# Nanobody substitutions against yeast RAM2

The starting design is a 124-residue nanobody that rests mainly through its CDR1 and CDR3 loops on a helical surface of RAM2, the alpha subunit of protein farnesyltransferase and geranylgeranyltransferase type-1 from Saccharomyces cerevisiae. All structures and binding outcomes here are computed predictions, not measurements.

Target sequence: MEEYDYSDVKPLPIETDLQDELCRIMYTEDYKRLMGLARALISLNELSPRALQLTAEIIDVAPAFYTIWNYRFNIVRHMMSESEDTVLYLNKELDWLDEVTLNNPKNYQIWSYRQSLLKLHPSPSFKRELPILKLMIDDDSKNYHVWSYRKWCCLFFSDFQHELAYASDLIETDIYNNSAWTHRMFYWVNAKDVISKVELADELQFIMDKIQLVPQNISPWTYLRGFQELFHDRLQWDSKVVDFATTFIGDVLSLPIGSPEDLPEIESSYALEFLAYHWGADPCTRDNAVKAYSLLAIKYDPIRKNLWHHKINNLN

Starting nanobody: QVQLVESGGGMVQPGGSLRLSCAASGFIFSIYAMSWVRRAPGKGPEWVSTISGSGGSTSYADSVKGRFTISRDNAKNTLYLQMNSLKPEDTALYYCARDLTTYYDSTGSEFDYWGQGTQVTVSS

The two are predicted to dock like this:
Amino acid sequence: MEEYDYSDVKPLPIETDLQDELCRIMYTEDYKRLMGLARALISLNELSPRALQLTAEIIDVAPAFYTIWNYRFNIVRHMMSESEDTVLYLNKELDWLDEVTLNNPKNYQIWSYRQSLLKLHPSPSFKRELPILKLMIDDDSKNYHVWSYRKWCCLFFSDFQHELAYASDLIETDIYNNSAWTHRMFYWVNAKDVISKVELADELQFIMDKIQLVPQNISPWTYLRGFQELFHDRLQWDSKVVDFATTFIGDVLSLPIGSPEDLPEIESSYALEFLAYHWGADPCTRDNAVKAYSLLAIKYDPIRKNLWHHKINNLN
Amino acid sequence: QVQLVESGGGMVQPGGSLRLSCAASGFIFSIYAMSWVRRAPGKGPEWVSTISGSGGSTSYADSVKGRFTISRDNAKNTLYLQMNSLKPEDTALYYCARDLTTYYDSTGSEFDYWGQGTQVTVSS
């Protein structure tokens, strides 16, 4: 750990009208010194190794402080331009950032800063990003910031070659992981200009297999609906999907709507919801949609009964 | 500051053994695959062995299979190469390298950092 001499620097005190979330905290004398030095070096526009180290110390104690991240970026940009090996310099910065990420997994400034470093990098590599992304997703498979960064990487590098398999592996590990299902859709929307009929058929079979395993899992039903909406003209699924979804509700649509006690249990309320949405799109099947929404309101999803009544009203 | 510092090299007679170590710092050691690469006098670099970040998967060049064993201690941030039944042909400068091999791409290795190397000399 390097120790720098700041004896030539006069720390600047906190101004009374500063916008600061930090003023509500009792500050140590060490914290006041670090911030005073930072204000002084920023005002001098000093872009030096000691300034770089100072930003690292401040980020360690105040990782949400946007001004320090911006100052560090300016230092890195300046110092890399003087470096004989720009690639090595930025790779070292990315390695430092990995350690900061481990200690601050929910801090969004880290990921924004990482994007800025990759945009600056003369030879950025998606392979270099994968170890930290895997670590962070393994730690919290629903971390929105990490998933958003991975999606950004796919677009930035125009590289989706591993993403379908990755989403599949996560769904195998936890079939309820909605972030993995969402990432699978991101792949189909962004990775290819043309999707083959074989690929679409294989995807339908994948969805149907996962629904069959856990019929009351909302994620694959929502995914199926979204997939049909986005690729409707290229599918030919309508009768197959309706027949499949019907198997999870038995003959409930042939029964009179009475009290909840008179209605049977079904394997999936999400199957009923899916069918209602499908039938509501066609005036010829609107009565089936009204009945399905009514059954959801009465028994199979009464917690959302106001939603179902709203859906019925919109059909009329 | 990524640092990879090799040690454990030296002179040994044919048939002897050496254990190389590589101390790693400045990065999260356990999430990176690591490799040993050697450079014999007058020759280019030759890949020797790779170990996955967890240590669960290893691979070796044909010239060293059965004689060399790669291992790692993630608690100590250290990579090892146990070299047995050494031959004069194993004489080289041995480098520790951080390997960017992906889980889905087994066609090649990409190294972004190298150590300074440790000399292994096998002669009578």
């Amino acid at each position: 750990m390097e120790e720098y001499d700041y004896s030539d620097v006069k720390p600047l005190p906190i101004e009374t009208d500063l916008q600061d979330e930090l003023c509500r905290i009792m500050y140590t004398e060490d914290y006041k010194r670090l911030m005073g030095l930072a204000r002084a070096l920023i005002s001098l526009n000093e872009l030096s190794p000691r300034a770089l180290q100072l930003t690292a110390e401040i980020i360690d104690v105040a990782p949400a402080f946007y001004t320090i991240w911006n100052y560090r970026f300016n230092i890195v940009r300046h110092m890399m331009s003087e470096s004989e090996d720009t690639v090595l310099y930025l790779n070292k910065e990315l390695d430092w950032l990995d350690e900061v990420t481990l200690n601050n997994p929910k801090n969004y400034q880290i990921w924004s800063y990482r994007q800025s470093l990759l945009k600056l990098h003369p030879s950025p590599s998606f392979k270099r990003e994968l170890p930290i992304l895997k670590l962070m997703i393994d730690d919290d498979s629903k971390n929105y910031h990490v998933w958003s960064y991975r999606k950004w990487c796919c677009l930035f590098f125009s590289d989706f070659q591993h993403e379908l398999a990755y989403a599949s592996d996560l769904i195998e590990t936890d079939i309820y992981n909605n972030s993995a299902w969402t990432h699978r859709m991101f792949y189909w929307v962004n990775a290819k200009d043309v999707i083959s009929k074989v690929e679409l058929a294989d995807e339908l079979q994948f969805i149907m297999d996962k629904i069959q395993l856990v019929p009351q899992n909302i994620s694959p039903w929502t995914y199926l609906r979204g997939f049909q909406e986005l690729f409707h003209d290229r599918l030919q699924w309508d009768s197959k999907v309706v027949d499949f979804a019907t198997t999870f509700i038995g003959d409930v649509l042939s029964l009179p709507i009475g009290s909840p006690e008179d209605l049977p249990e079904i394997e999936s309320s999400y199957a009923l919801e899916f069918l209602a949405y499908h039938w509501g799109a066609d005036p010829c099947t609107r009565d089936n949609a009204v009945k399905a929404y009514s059954l959801l309101a009465i028994k199979y999803d009464p917690i959302r009964k106001n939603l179902w009544h709203h859906k019925i009203n919109n059909l009329n | 500051q990524v640092q990879l510092v090799e040690s454990g090299g030296g002179m040994v007679q044919p048939g002897g053994s050496l254990r190389l170590s590589c101390a790693a710092s400045g990065f999260i050691f356990s999430i990176y695959a690591m490799s040993w690469v050697r450079r014999a006098p007058g020759k280019g670099p030759e890949w020797v062995s790779t170990i996955s970040g967890s240590g669960g998967s290893t691979s070796y060049a044909d010239s060293v299979k059965g004689r060399f064993t790669i291992s790692r201690d993630n608690a100590k941030n250290t990579l090892y190469l146990q070299m047995n039944s050494l031959k004069p042909e194993d004489t080289a400068l041995y480098y520790c390298a951080r390997d960017l091999t992906t889980y889905y791409d087994s066609t090649g290795s990409e190294f972004d950092y190298w150590g300074q190397g440790t000399q292994v000399t096998v002669s009578s």

Numbering runs sequentially along each chain, without an antibody scheme. In CDR1, Ile28 lies against target Asp98 and Leu102, Ile31 meets target Pro131 and Leu135, and Tyr32 hydrogen-bonds to target Asp98. In CDR3, Thr102 touches target Lys127 and Leu130, while Tyr104 rests on target His162 and Ala165. Binder Arg98, Asp105 and Asp112 form salt bridges with target Asp95, Lys127 and Arg128, respectively. All substitutions are in the binder.

## Step 1: Ser54→Trp and Thr107→Ser

Q: Suppose someone swaps in Ser54→Trp and Thr107→Ser. Would that be an upgrade for predicted binding?

A: No, more of a wash. Neither position 54 in CDR2 nor 107 in CDR3 keeps contact with the target, before or after, so even the large indole seems to find nothing to hold. The starting design remains the running best.

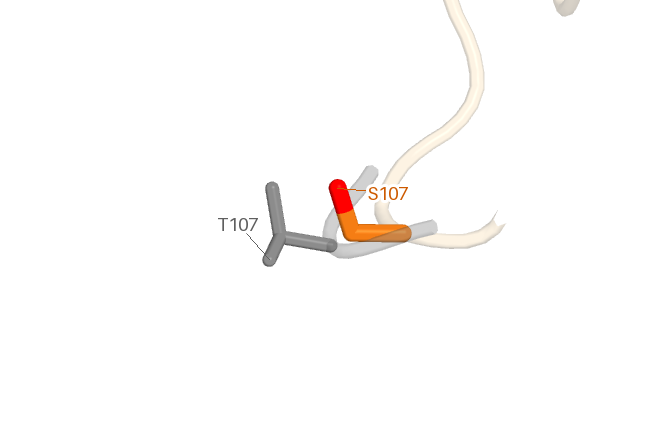
Thr107→Ser, with the old side chain gray and the new one orange; target residues, blue in close-ups, are too distant to appear here. Throughout, dashed lines are the polar contacts of just the one model drawn; only those that persist from model to model count as bonds in the text.

## Step 2: Thr102→Pro, Tyr103→Leu and Thr107→Ser

Q: Do Thr102→Pro, Tyr103→Leu and Thr107→Ser reduce the binder's affinity for the target?

A: Yes, they are predicted to reduce it. Of these CDR3 residues, only Thr102 starts with steady contacts, to target Lys127 and Leu130. The variant cannot be placed reliably, so contacts do not explain the loss. Nothing carries forward.

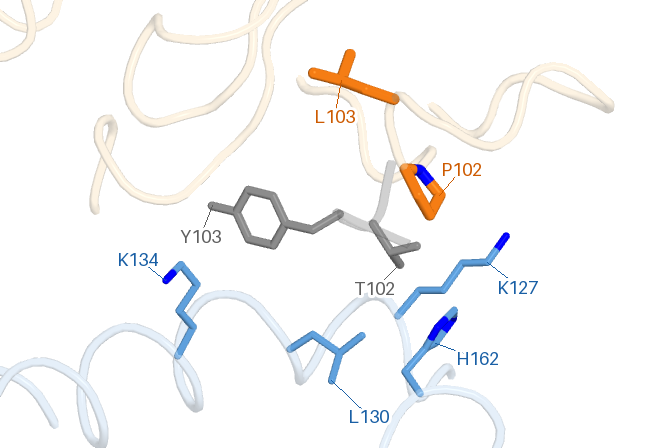
Thr102→Pro and Tyr103→Leu, with target Lys127, Leu130, Lys134 and His162.

## Step 3: Thr107→Ser and Ser109→Pro

Q: Are Thr107→Ser and Ser109→Pro a gain-of-affinity pair?

A: No, predicted affinity is about unchanged. Both CDR3 positions start without a lasting target contact, which may explain the tolerance, although the variant's placement is uncertain. The starting design stays.

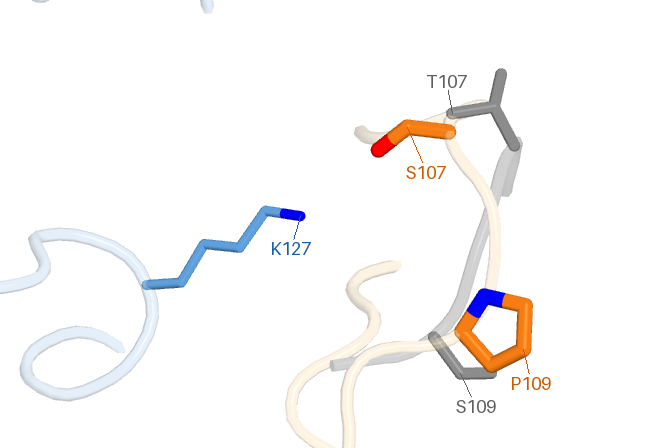
Thr107→Ser and Ser109→Pro, with target Lys127.

## Step 4: Thr102→Pro and Thr107→Ser

Q: Suppose Thr102→Pro and Thr107→Ser go in together. Would that be an upgrade for binding?

A: Yes, a slight predicted upgrade, and both enter the running best. Pro102 lies against target Lys127 and Leu130 just as threonine does, and Ser107 stays off the interface. Proline restricts the backbone and might steady the loop, but neither substitution is tested alone. Step 2 differs only by Tyr103→Leu, which implicates that leucine in the earlier loss.

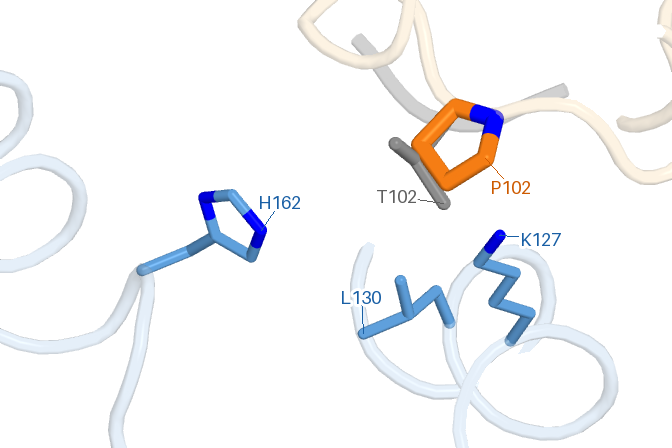
Thr102→Pro, with target Lys127, Leu130 and His162.

## Step 5: Pro102→Thr and Phe111→Met

Q: Do Pro102→Thr and Phe111→Met reduce the binder's affinity?

A: Yes, modelled affinity falls, and the pair is dropped. Binder Phe111 has no steady target contact, though its ring might support the shape of CDR3. With no reliable placement, that effect cannot be separated from removing the proline beside target Lys127 and Leu130.

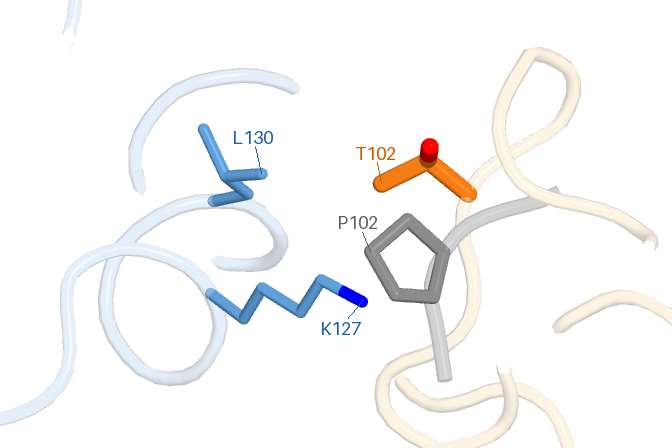
Pro102→Thr, with target Lys127 and Leu130.

## Step 6: Pro102→Thr and Ser107→Glu

Q: Is Pro102→Thr with Ser107→Glu a gain-of-affinity combination?

A: No, computed affinity stays about level. Threonine only grazes target Leu130, whereas proline rests on both it and Lys127, and the new carboxylate at binder position 107 finds no steady partner. Any cost of the thinner packing appears small or offset. The running best keeps Pro102 and Ser107.

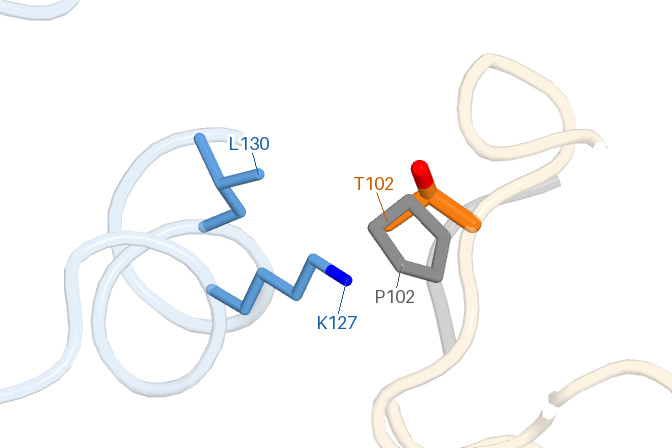
Pro102→Thr, shown alongside target Lys127 and Leu130.

## Step 7: Pro102→Thr and Tyr104→Trp

Q: Suppose someone swaps in Pro102→Thr and Tyr104→Trp. Would binding get an upgrade?

A: No, a slight downgrade is predicted, and neither is kept. Binder Trp104 retains tyrosine's contact with target His162 and also reaches Tyr166, while Thr102 holds target Leu130 but loses Lys127. The broader aromatic surface brings no net benefit in this pairing.

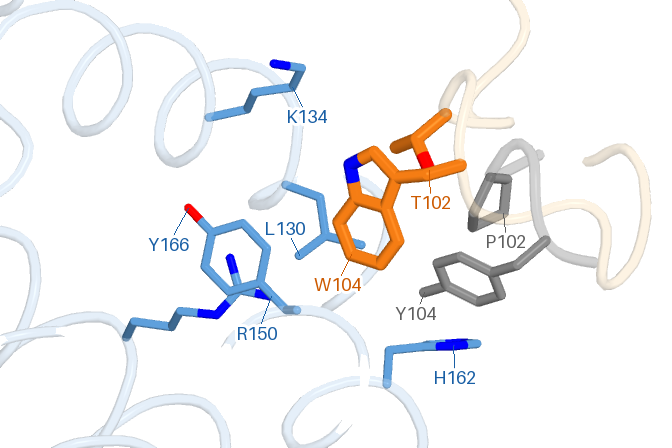
Tyr104→Trp and Pro102→Thr, with the old binder laid onto the new pose near target Leu130, Lys134, Arg150, His162 and Tyr166.

## Step 8: Ser54→Arg and Pro102→Thr

Q: Do Ser54→Arg and Pro102→Thr reduce affinity for the target?

A: Yes, predicted affinity slips slightly, so the running best stands. The long arginine brings CDR2 into contact, lying on target Leu135 and forming a salt bridge with target Asp139. However, the nanobody shifts: Thr102 merely brushes target Lys134, Ile28 leaves target Leu102, and Ile31 trades target Leu135 for Asp98 and Leu102. The rearrangement may cost more than the new bridge supplies.

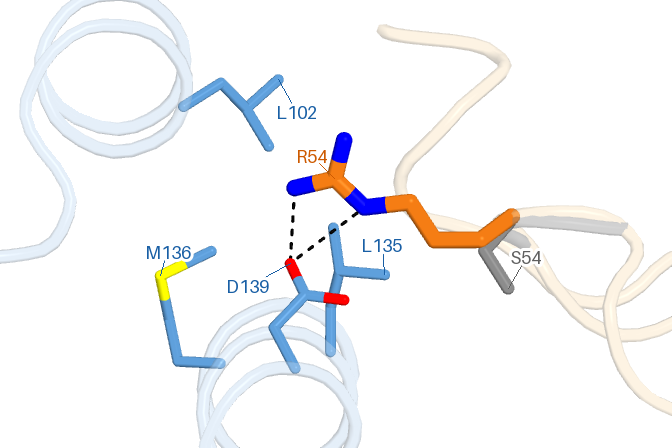
Ser54→Arg, with the old binder laid onto the new pose near target Leu102, Leu135, Met136 and Asp139.

## Step 9: Asp105→Glu

Q: Is Asp105→Glu a gain-of-affinity substitution?

A: Yes, predicted affinity improves, and Glu105 joins Pro102 and Ser107 in the running best. Either acid at this CDR3 position forms a salt bridge with target Lys127. Glutamate is one methylene longer, which plausibly lets the charges meet with less strain on the loop. The gain belongs to this substitution alone, and comes even though framework Tyr113 loses contact with target Leu88.

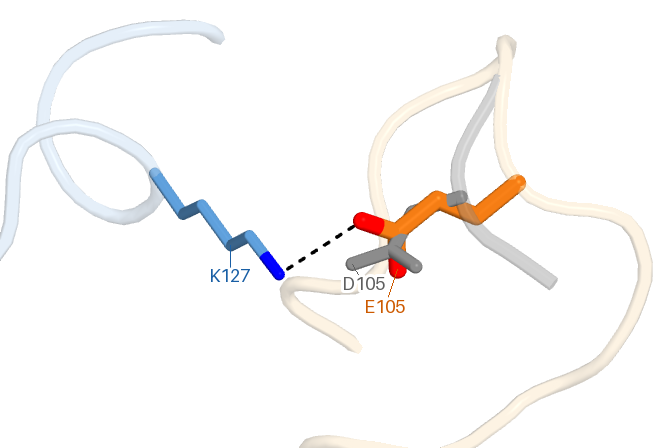
Asp105→Glu, with target Lys127.

## Step 10: Ile31→Leu, Pro102→Thr and Glu105→Asp

Q: Suppose Ile31→Leu, Pro102→Thr and Glu105→Asp are swapped in. Would that be an upgrade?

A: No, a large downgrade in predicted binding, and all are discarded. In the running best, CDR1's Ile31 sits on a hydrophobic patch of target Pro131, Ile132 and Leu135. Leucine branches differently and might fit less well, but the shorter acid and missing proline could also contribute. The variant has no dependable pose to settle the matter.

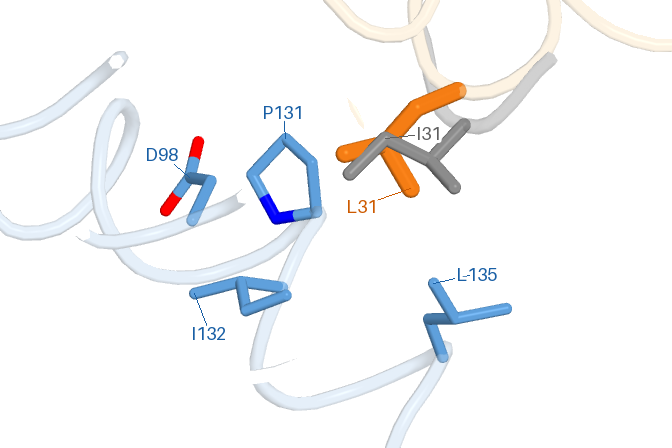
Ile31→Leu, with target Asp98, Pro131, Ile132 and Leu135.

## Step 11: Thr101→Glu, Pro102→Thr and Glu105→Asp

Q: Do Thr101→Glu, Pro102→Thr and Glu105→Asp reduce the binder's affinity?

A: Yes, computed affinity drops sharply, and none is kept. Binder Thr101 has no steady target partner, whereas Pro102 and Glu105 both engage target Lys127. An extra acid at 101 evidently does not make up for changing them, though the new complex is too uncertain to show why.

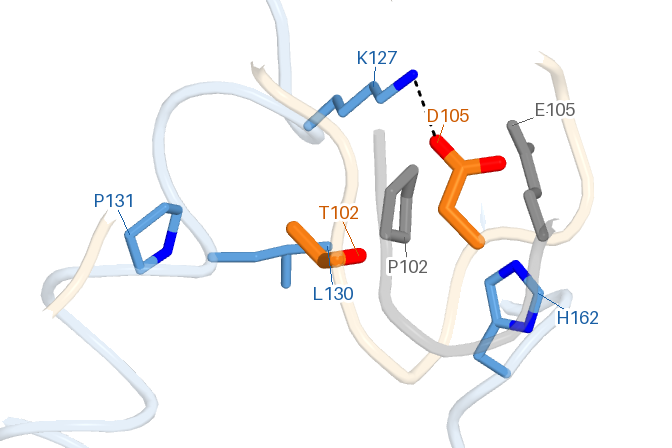
Pro102→Thr and Glu105→Asp, with target Lys127, Leu130, Pro131 and His162.

## Step 12: Pro102→Thr and Tyr103→Pro

Q: Are Pro102→Thr and Tyr103→Pro a gain-of-affinity pair?

A: Yes, modelled affinity improves, and both enter the running best. Binder Tyr103 only skims target Tyr166 and Asp169, and its replacement makes no steady contact. Its neighbours change, however: Thr102 rests on target Lys127 and His162, and Tyr104 gains packing against target Ala165 and Asp169, plus a hydrogen bond to Asp169. Framework Tyr113 loses its hydrogen bond to target Asp95. Moving the proline along by one residue may shape the loop to present Tyr104 better.

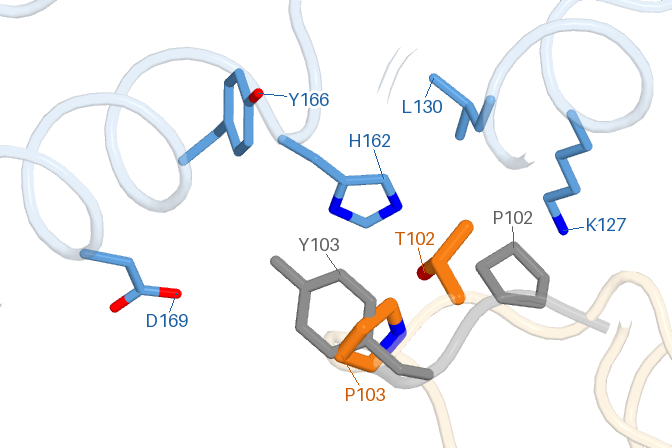
Pro102→Thr and Tyr103→Pro, with target Lys127, Leu130, His162, Tyr166 and Asp169.

## Step 13: Thr101→Gly, Pro103→Tyr and Glu105→Asp

Q: Suppose someone swaps in Thr101→Gly, Pro103→Tyr and Glu105→Asp. Would that upgrade binding?

A: No, the prediction is a steep downgrade, and the running best holds. Of the replaced residues, only Glu105 steadily engages the target, at Lys127. Adding glycine while removing proline could loosen CDR3 just as its acid is shortened, but no trustworthy pose confirms this.

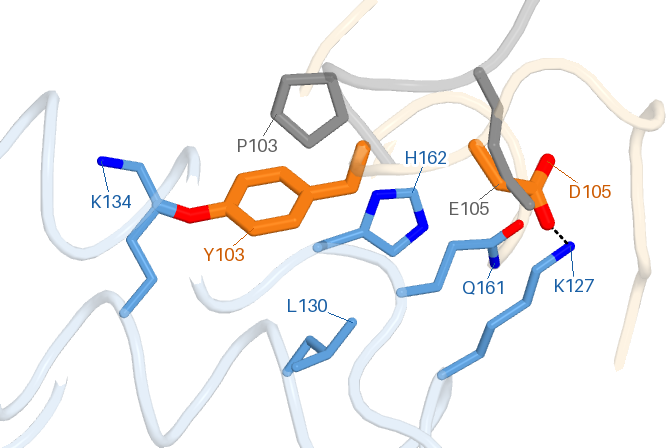
Glu105→Asp and Pro103→Tyr, with target Lys127, Leu130, Lys134, Gln161 and His162.

## Step 14: Ser54→Glu, Pro103→Tyr and Glu105→Asp

Q: Do Ser54→Glu, Pro103→Tyr and Glu105→Asp reduce affinity for the target?

A: Yes, they greatly reduce predicted affinity and are set aside. Binder Glu54 finds no steady partner, Tyr103 grazes target Asp169, and Asp105 still bridges to target Lys127. Binder Thr102 exchanges target Lys127 and His162 for Leu130, while Asp112 gains a salt bridge with target Arg128. The two CDR3 reversions seem the likelier cause, since the contacts change along that loop.

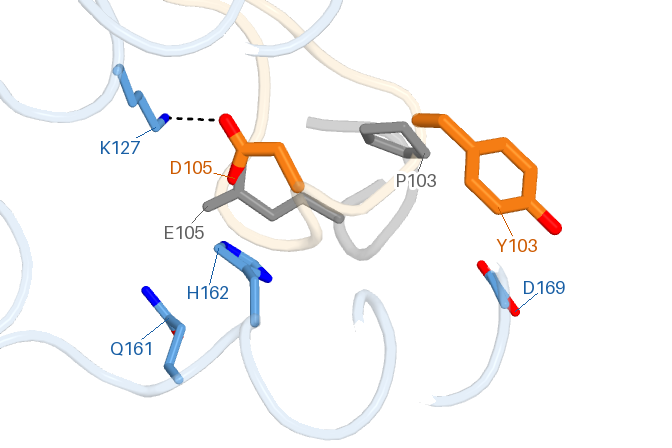
Glu105→Asp and Pro103→Tyr, with target Lys127, Gln161, His162 and Asp169.

## Step 15: Pro103→Tyr, Tyr104→Phe and Glu105→Asp

Q: Are Pro103→Tyr, Tyr104→Phe and Glu105→Asp a gain-of-affinity set?

A: No, expected affinity falls a long way, and none carries forward. Binder Phe104 touches target His162 and Tyr166 but, lacking a hydroxyl, makes no hydrogen bond to target Asp169. Binder Asp105 keeps its salt bridge, while Thr102 again loses target Lys127 and His162. The hydroxyl's share is unclear, because the same reversions accompany large losses with Tyr104 intact.

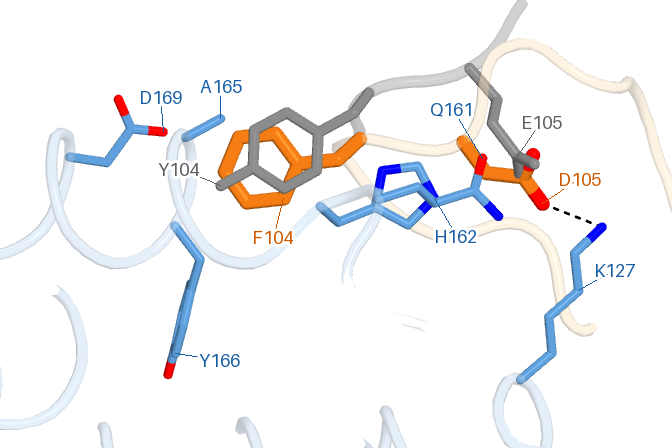
Tyr104→Phe and Glu105→Asp, with target Lys127, Gln161, His162, Ala165, Tyr166 and Asp169.

## The design with Tyr103→Pro, Asp105→Glu and Thr107→Ser

The overall best comes from step 12. It is predicted to bind far better than the start, with moderate confidence in the modelled interface.

Final nanobody: QVQLVESGGGMVQPGGSLRLSCAASGFIFSIYAMSWVRRAPGKGPEWVSTISGSGGSTSYADSVKGRFTISRDNAKNTLYLQMNSLKPEDTALYYCARDLTTPYESSGSEFDYWGQGTQVTVSS

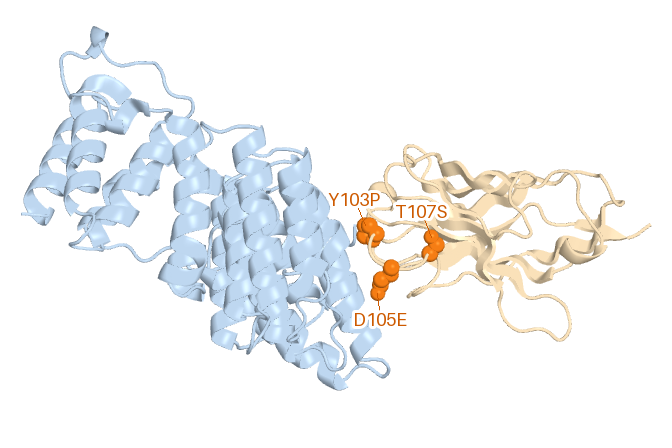
The whole final complex, with the target pale blue, the binder pale orange and side chains that differ from the start as orange spheres.

## What this target wants from a binder

The predictions favor hydrophobic CDR1 side chains, with Ile28 against target Asp98, Glu99 and Leu102, and Ile31 and Tyr32 around target Pro131, although none is varied alone. In CDR3, they favor surrounding target Lys127 with packing from Leu100 and Thr102 and negative charge from Glu105 and Glu110. Glutamate over aspartate at 105 is the clearest single preference. They also favor the Thr102 and Pro103 pair beside Tyr104, which packs on target His162 and Ala165 and hydrogen-bonds to target Asp169. Binder position 107 appears tolerant.

The predictions argue against shortening the acid at 105, especially while removing the loop's proline, and against Leu103 beside Pro102. Extra contacts from Arg54 or Trp104 bring no predicted gain in the combinations tried, which suggests that loop shape and side-chain reach matter more here than added bulk.